# Mutational analysis of a minibinder against a DUF1284 domain-containing protein

The surface that the binder covers on its target, a DUF1284 domain-containing protein from Oscillospiraceae, has two adjoining parts. One is a helical face where glutamates lie among alanines and a tyrosine. The other is a stretch of loop and strand presenting alanine, proline, glycine and glutamine. All structures and outcomes here come from computational predictions of the interface, and none has been checked by experiment.

Target sequence: MRALRGHHMFCTRLFSGSGYNQAFADNMGRLVENMQKGEKFQLVQGNDDICRYCPNREPEGCALGTEDVQRRDAAAMEVTGTAPGQVLDWAELRERLEKLSEEDFRYVCGDCRWQREGLCSYPLLKERTRP

Starting binder, 69 residues: GLNLKTLRPLMTPEEREEFFRDLAARHMAEVERRGITDPEEQVQLFFETQDIEMPIALERVRARLAAAS

The predicted pose of the binder on its target:
Amino acid sequence: MRALRGHHMFCTRLFSGSGYNQAFADNMGRLVENMQKGEKFQLVQGNDDICRYCPNREPEGCALGTEDVQRRDAAAMEVTGTAPGQVLDWAELRERLEKLSEEDFRYVCGDCRWQREGLCSYPLLKERTRP
Amino acid sequence: GLNLKTLRPLMTPEEREEFFRDLAARHMAEVERRGITDPEEQVQLFFETQDIEMPIALERVRARLAAAS
């Protein structure tokens, strides 16, 4: 069972093949593909199975801002009504993300680099969460 | 009652970061200390931990406002 930190619920849904490097993108792609096939994931705090291949990973944090990514995790779990330890699958994730408003999206992703660079957006989230 | 939706607007960005850092640290430490592997138990512990941390965060807000008066 794969481990995901809170804001990676959004990143996996919005993933389009881009990332920090090829190893990161390959790992994310495999993870998303497995979840699409029905593999469950568990929400965790701290570095997860995506962070494992991220060049910004630190032993107990993230070079891009440990506290900022922790805030995004908490925000993601708040708006989706989830908590660390919870087990979900891709279909449950879709249902929870589909209900989010644009304000909810900005609360989680509004200051994220990928959102600022145009790779993630609320319209894309709505497209990726259609039944 | 005190919940995150009512507390969050009262906090500065720095206070929110401190709250979420403290919440995550306490939860992770207790999960490890108790050896919890059950998903439902981890989720329940998280909400209990949040209930502990929210009054602490509120007191920081109150102390800041009192110092500003």

Three binder helices meet this surface. From helix 1, L4 and R8 reach target E78, and R8 also reaches Y107. Helix 2 places E17 and R21 near target E67, F20 against A74, and H27 and M28 beside Q45. Helix 3 covers target A83 to V87 with P39, Q42, V43, F46 and F47. Each round mutates the best design so far, called the parent, and is compared with it.

## Round 1. R21→K/F46→H

R21→K/F46→H scores below the parent. Binder R21 forms a salt bridge with target E67, and F46 rests against target A83 and P84. Lysine keeps the charge with less reach, while histidine is a smaller, more polar ring. The variant cannot be placed reliably on the target, and either mutation could be responsible.

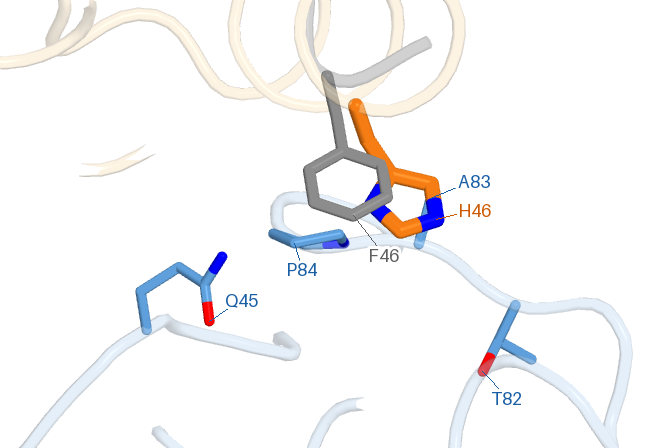
Binder F46→H, with the old side chain in gray, the new one in orange, and target Q45, T82, A83 and P84 in blue. Throughout, dashed lines are the polar contacts of just the one model drawn; the description keeps to bonds found in a majority of the models.

## Round 2. Q42→Y

With Q42→Y, the design scores below the parent. The binder's glutamine lies against target G85, whereas the tyrosine variant has no dependable docking. Glycine exposes only backbone, and a rigid ring may fit there less easily than a flexible amide.

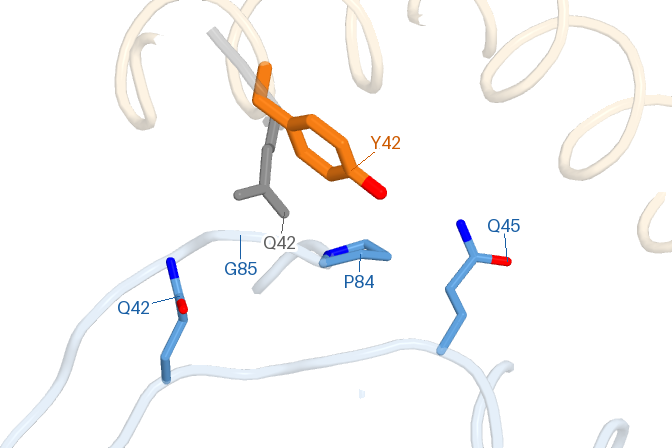
Binder Q42→Y beside the target's own Q42, Q45, P84 and G85.

## Round 3. A24→G/F46→I

The pair A24→G/F46→I scores below the parent. Binder A24 only grazes target Q45, while F46 covers target A83 and P84. The new contacts are uncertain. Glycine may loosen helix 2, or branched isoleucine may cover the loop less well than a flat ring.

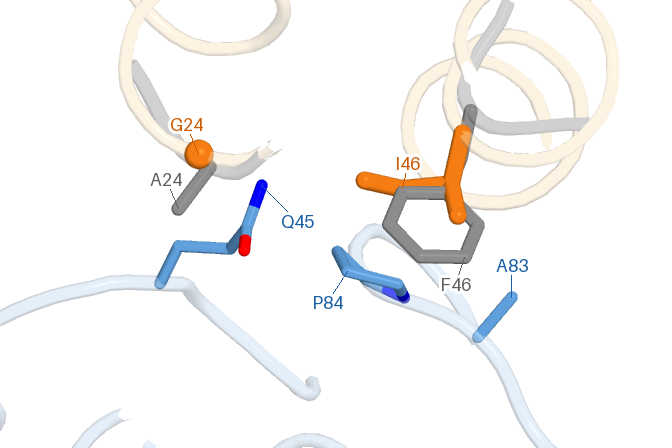
Binder F46→I and A24→G, overlaid on the parent's pose near target Q45, A83 and P84.

## Round 4. R8→N/A24→L/F47→W

R8→N/A24→L/F47→W yields a score below the parent's. Asparagine is neutral and cannot reproduce the salt bridge from binder R8 to target E78. The other mutations add bulk beside target Q45 and A83. With no clear arrangement predicted, lost charge and possible crowding cannot be separated.

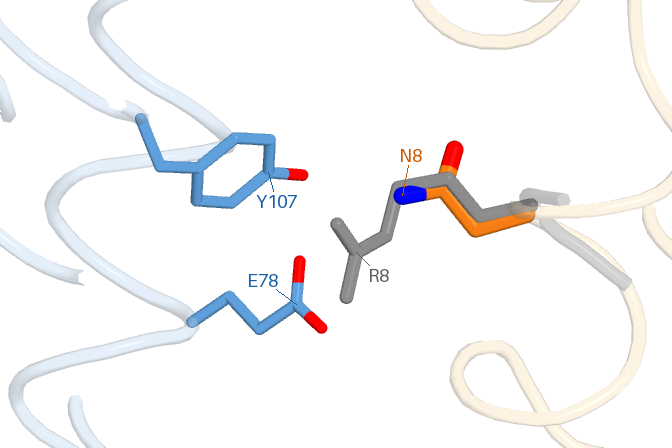
Binder R8→N, superposed on the parent's pose with target E78 and Y107.

## Round 5. F20→R/H27→F

F20→R/H27→F scores about level with the parent, which is retained. Binder R20 keeps the contact with target A74 and adds R71. Binder F27 still lies against target Q45 and P84, but without histidine's hydrogen bond.

Elsewhere, binder R8 gains a salt bridge to target D104 and F47 reaches target G81 and T82, while binder M28, P39 and Q42 lose contacts. The gains and losses plausibly cancel.

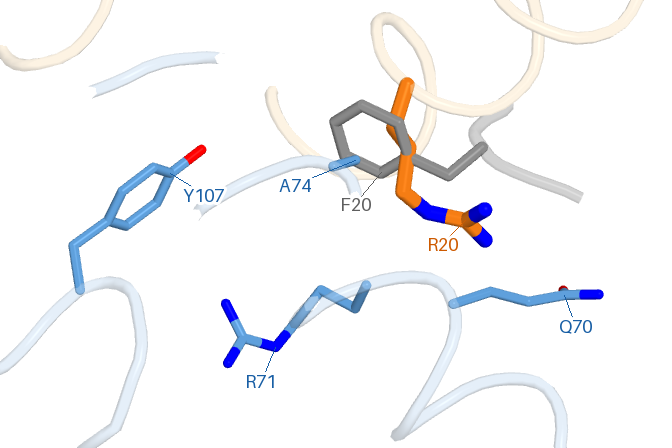
Binder F20→R among target Q70, R71, A74 and Y107.

## Round 6. R8→F/A24→W/V43→I

The triple mutant R8→F/A24→W/V43→I scores below the parent. It removes the charge paired with target E78, puts a large ring near target Q45, and enlarges a side chain seated against target A83, G85 and Q86. Its placement is unresolved, and no single mutation can be blamed.

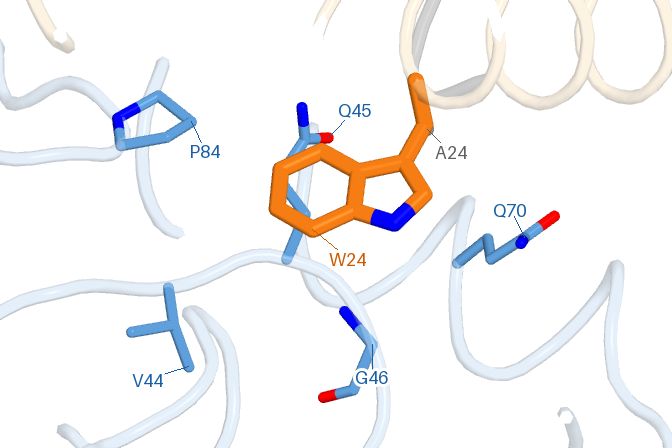
Binder A24→W, laid over the parent's pose near target V44, Q45, G46, Q70 and P84.

## Round 7. E17→D/M28→V

E17→D/M28→V scores above the parent, and both mutations are carried forward. Each shortens a side chain on helix 2. Binder D17 remains near the like charge of target E67 and now touches that residue. V28 only brushes target Q45, where methionine made fuller contact, and binder V43 loses target A83. These contacts do not readily explain the gain.

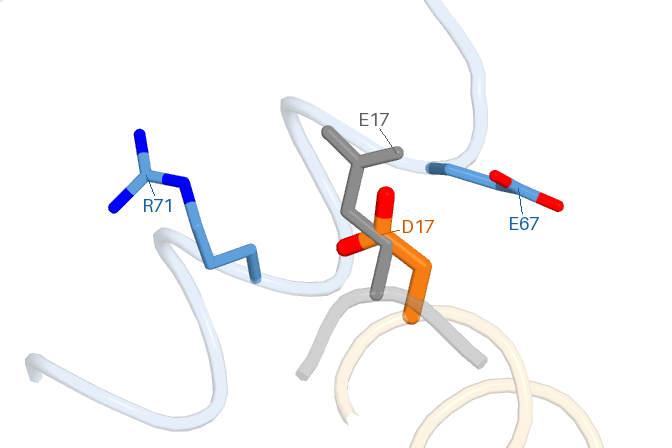
Binder E17→D next to target E67 and R71.

## Round 8. H27→M

On its own, H27→M scores far below the new parent. Binder H27 hydrogen-bonds to target Q45, and the methionine variant finds no reliable position. The lost bond may be only part of the cause, since phenylalanine was tolerated alongside F20→R in round 5. A flat ring may be what suits this site.

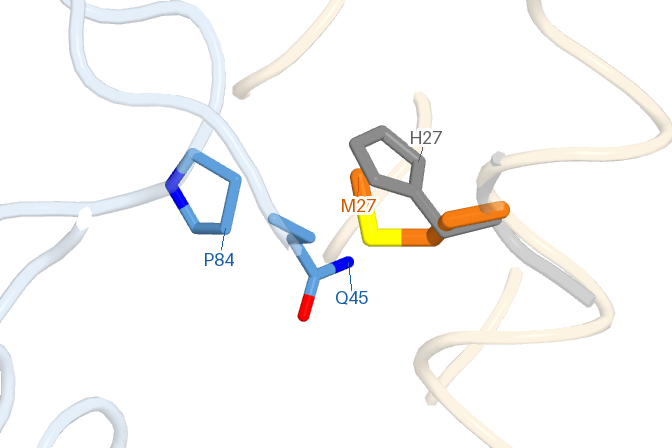
Binder H27→M, overlaid on the parent's pose with target Q45 and P84.

## Round 9. H27→Q/Q42→M/F47→L

The score for H27→Q/Q42→M/F47→L falls far below the parent's. The original binder residues meet target Q45, G85 and A83, respectively, and their replacements cannot be located with confidence. Glutamine can hydrogen-bond but lacks a ring, which fits the reading of round 8, although either helix 3 mutation could also contribute.

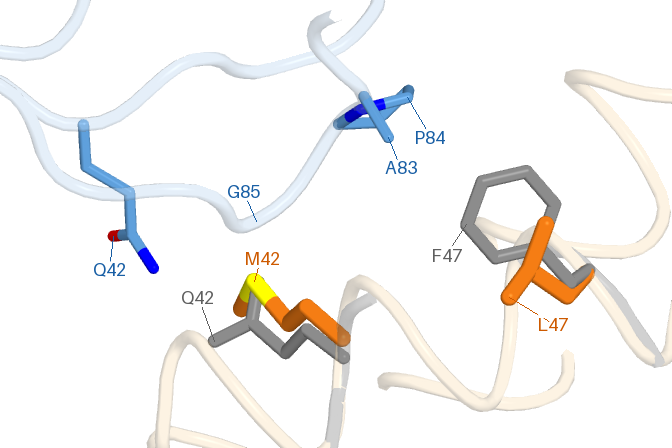
Binder F47→L and Q42→M, superposed on the parent's pose beside target Q42, A83, P84 and G85.

## Round 10. F46→L

F46→L scores far below the parent. Binder F46 lies over target A83 and P84, and with leucine there the complex is no longer well defined. Hydrophobicity alone therefore seems insufficient. Aromatic rings stack favorably on proline, and a need for a broad, nonpolar ring would also fit the histidine and isoleucine variants.

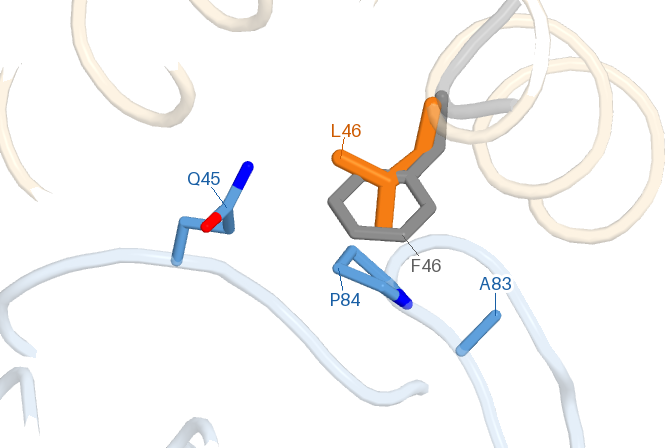
Binder F46→L, laid over the parent's pose near target Q45, A83 and P84.

## Round 11. R21→D/V28→A

Together, R21→D/V28→A score far below the parent. Aspartate puts a negative charge where binder R21 paired with target E67, and alanine trims an already marginal contact with target Q45. Repulsion is a reasonable inference, but the charge reversal is not isolated and the variant's docking is uncertain.

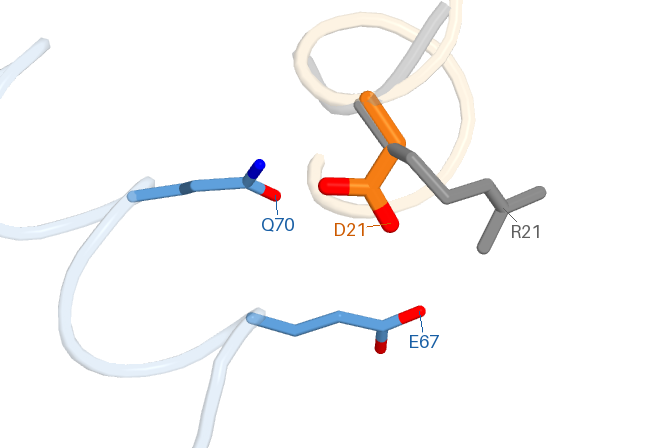
Binder R21→D, overlaid on the parent's pose with target E67 and Q70.

## Round 12. R8→K/L23→R

R8→K/L23→R also scores far below the parent. Lysine preserves the charge of binder R8, but may not engage target E78 and Y107 at once as the broader guanidinium group does. Binder L23, which only skims target Q45, becomes charged. Either mutation could account for the lack of a credible docked structure.

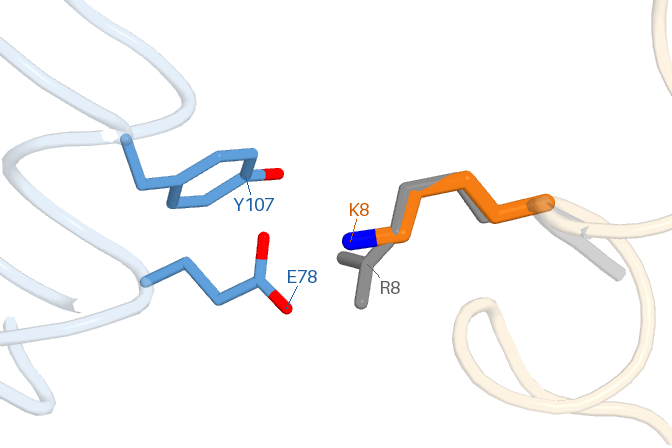
Binder R8→K, superposed on the parent's pose beside target E78 and Y107.

## Round 13. R21→Y/A24→G

With R21→Y/A24→G, the score drops far below the parent's. Tyrosine cannot keep the salt bridge to target E67, and glycine removes the methyl group that, in this parent, rests against target Q45. The new contacts are unresolved. Replacements of binder R21 have consistently fared poorly, though always beside another mutation.

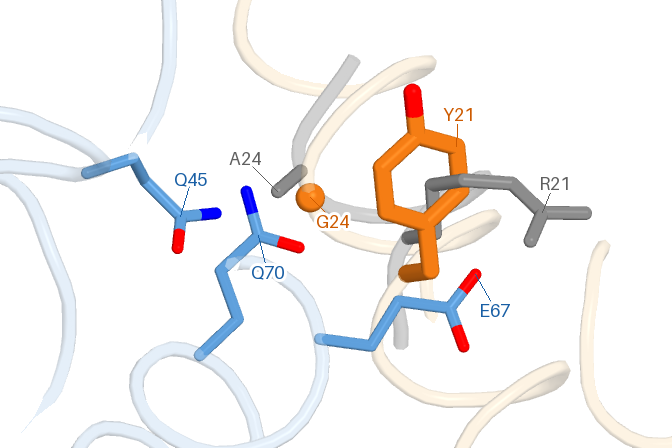
Binder R21→Y and A24→G with target Q45, E67 and Q70.

## Round 14. F20→E

The single mutation F20→E scores far below the parent. Binder F20 makes a nonpolar contact with target A74, and the glutamate variant has no trustworthy placement. Because arginine was tolerated here in round 5, the likelier problem is negative charge near an acidic face, rather than loss of the ring.

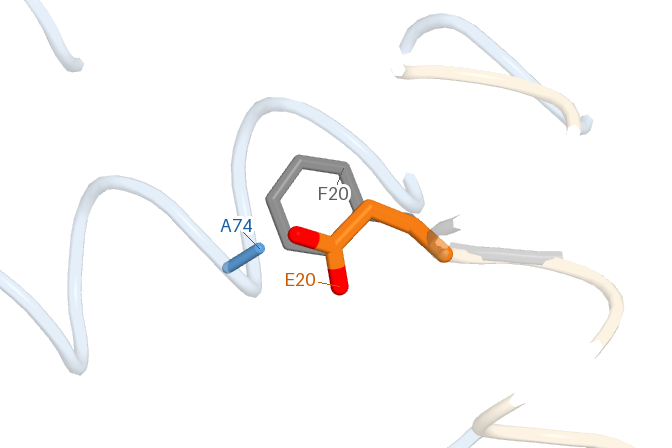
Binder F20→E, laid over the parent's pose at target A74.

## Round 15. R8→F

Tested alone, R8→F scores far below the parent. Phenylalanine can form neither the salt bridge to target E78 nor the hydrogen bond to target Y107, and the binder's position becomes uncertain. This isolates a mutation from round 6 and suggests that arginine's polar contacts anchor helix 1.

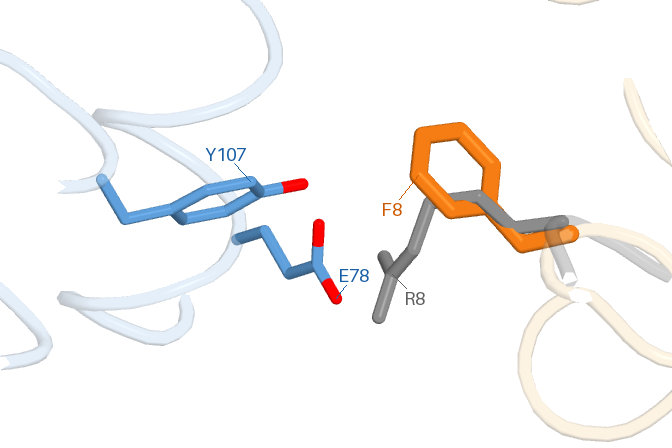
Binder R8→F, overlaid on the parent's pose near target E78 and Y107.

## Round 16. A24→P

A24→P scores above the parent and is carried forward. Binder residue 24 exchanges its contact with target Q45 for one with M77, a nonpolar partner suited to proline's ring. Binder F20 moves from target A74 to E78, L4 gains contact with target E78, and K5 forms a salt bridge with target D104. Binder D17 also leaves the like charge of target E67.

Proline usually strains a helix, so the benefit may come from these rearranged contacts outweighing that cost.

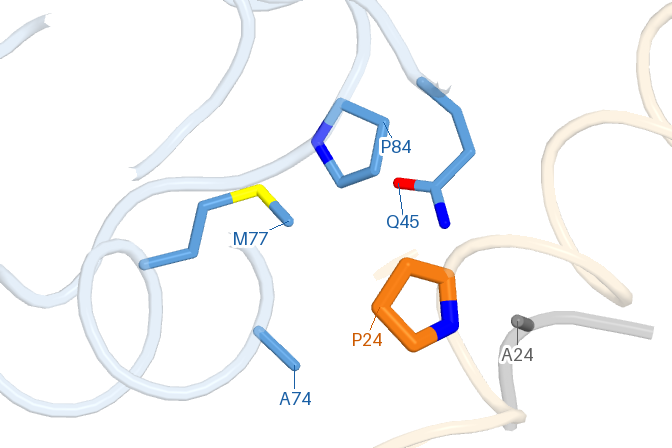
Binder A24→P, with the old binder laid onto the new pose beside target Q45, A74, M77 and P84.

## Round 17. F20→A/P24→A/P55→A

F20→A/P24→A/P55→A scores far above the parent and replaces it. The binder shifts on the target. Where F20 touched target E78, A20 nestles against R71, A75 and Y107, and the restored A24 meets target Q70 instead of M77. Binder residue 55, in helix 3, has no consistent target contact before or after.

Binder R16 gains a salt bridge to target D104 and contact with Y107, while R8 gains a hydrogen bond to the backbone of target E78. In exchange, R8 no longer leans on target Y107, and binder K5 and R21 lose their salt bridges to target D104 and E67, respectively.

A small residue 20 may let helix 2 settle closer, and removing two prolines may steady the helices. None of the three mutations can be credited alone.

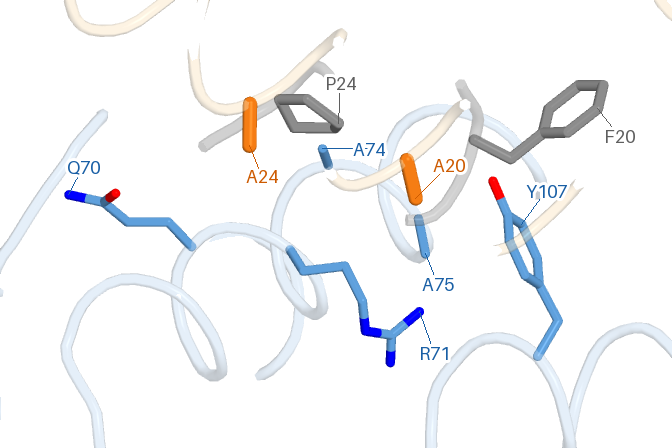
Binder F20→A and P24→A, with the old binder laid onto the new pose among target Q70, R71, A74, A75 and Y107.

## The resulting design and the target's preferences

The round 17 design is the best overall, scoring far above the start with a confidently predicted interface. Its net mutations are E17→D/F20→A/M28→V/P55→A.

Final binder: GLNLKTLRPLMTPEERDEFARDLAARHVAEVERRGITDPEEQVQLFFETQDIEMAIALERVRARLAAAS

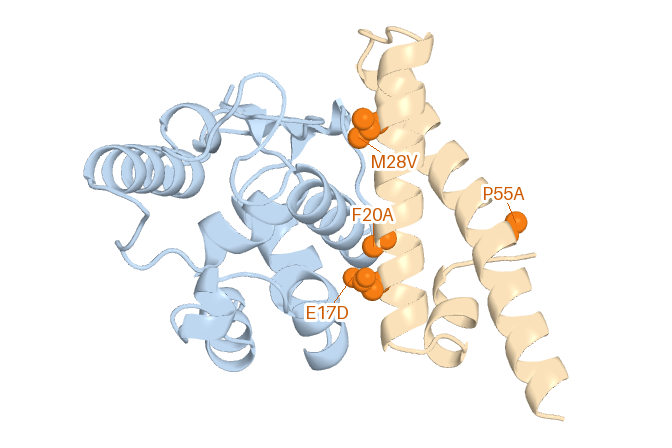
The whole final complex, with the target in pale blue, the binder in pale orange and side chains that differ from the start as orange spheres.

On the target's helical face, the predictions favor arginines opposite acidic residues. Binder R8, paired with target E78, has the strongest support. In the final model, binder R16 also bridges to target E78 and D104, and R21 to target D68, while binder D17 pairs with target R71. Alongside these charges, the favored pose uses small nonpolar side chains, with binder A20 against target R71, A75 and Y107, and A24 and V28 against target Q70.

Over the loops and strand, the predictions favor rings: binder H27 at target Q45 and P84, and F46 at target M77, A83 and P84. Binder V43 and F47 extend this cover, although neither was mutated alone.

For predicted binding, the changes to avoid are an aliphatic chain in place of the ring at binder position 27 or 46, loss of arginine at 8, an acid at 20 and tyrosine at 42. Replacing R21, or putting glycine or a bulky residue at 24, also appears unfavorable, though that evidence comes only from combined mutations.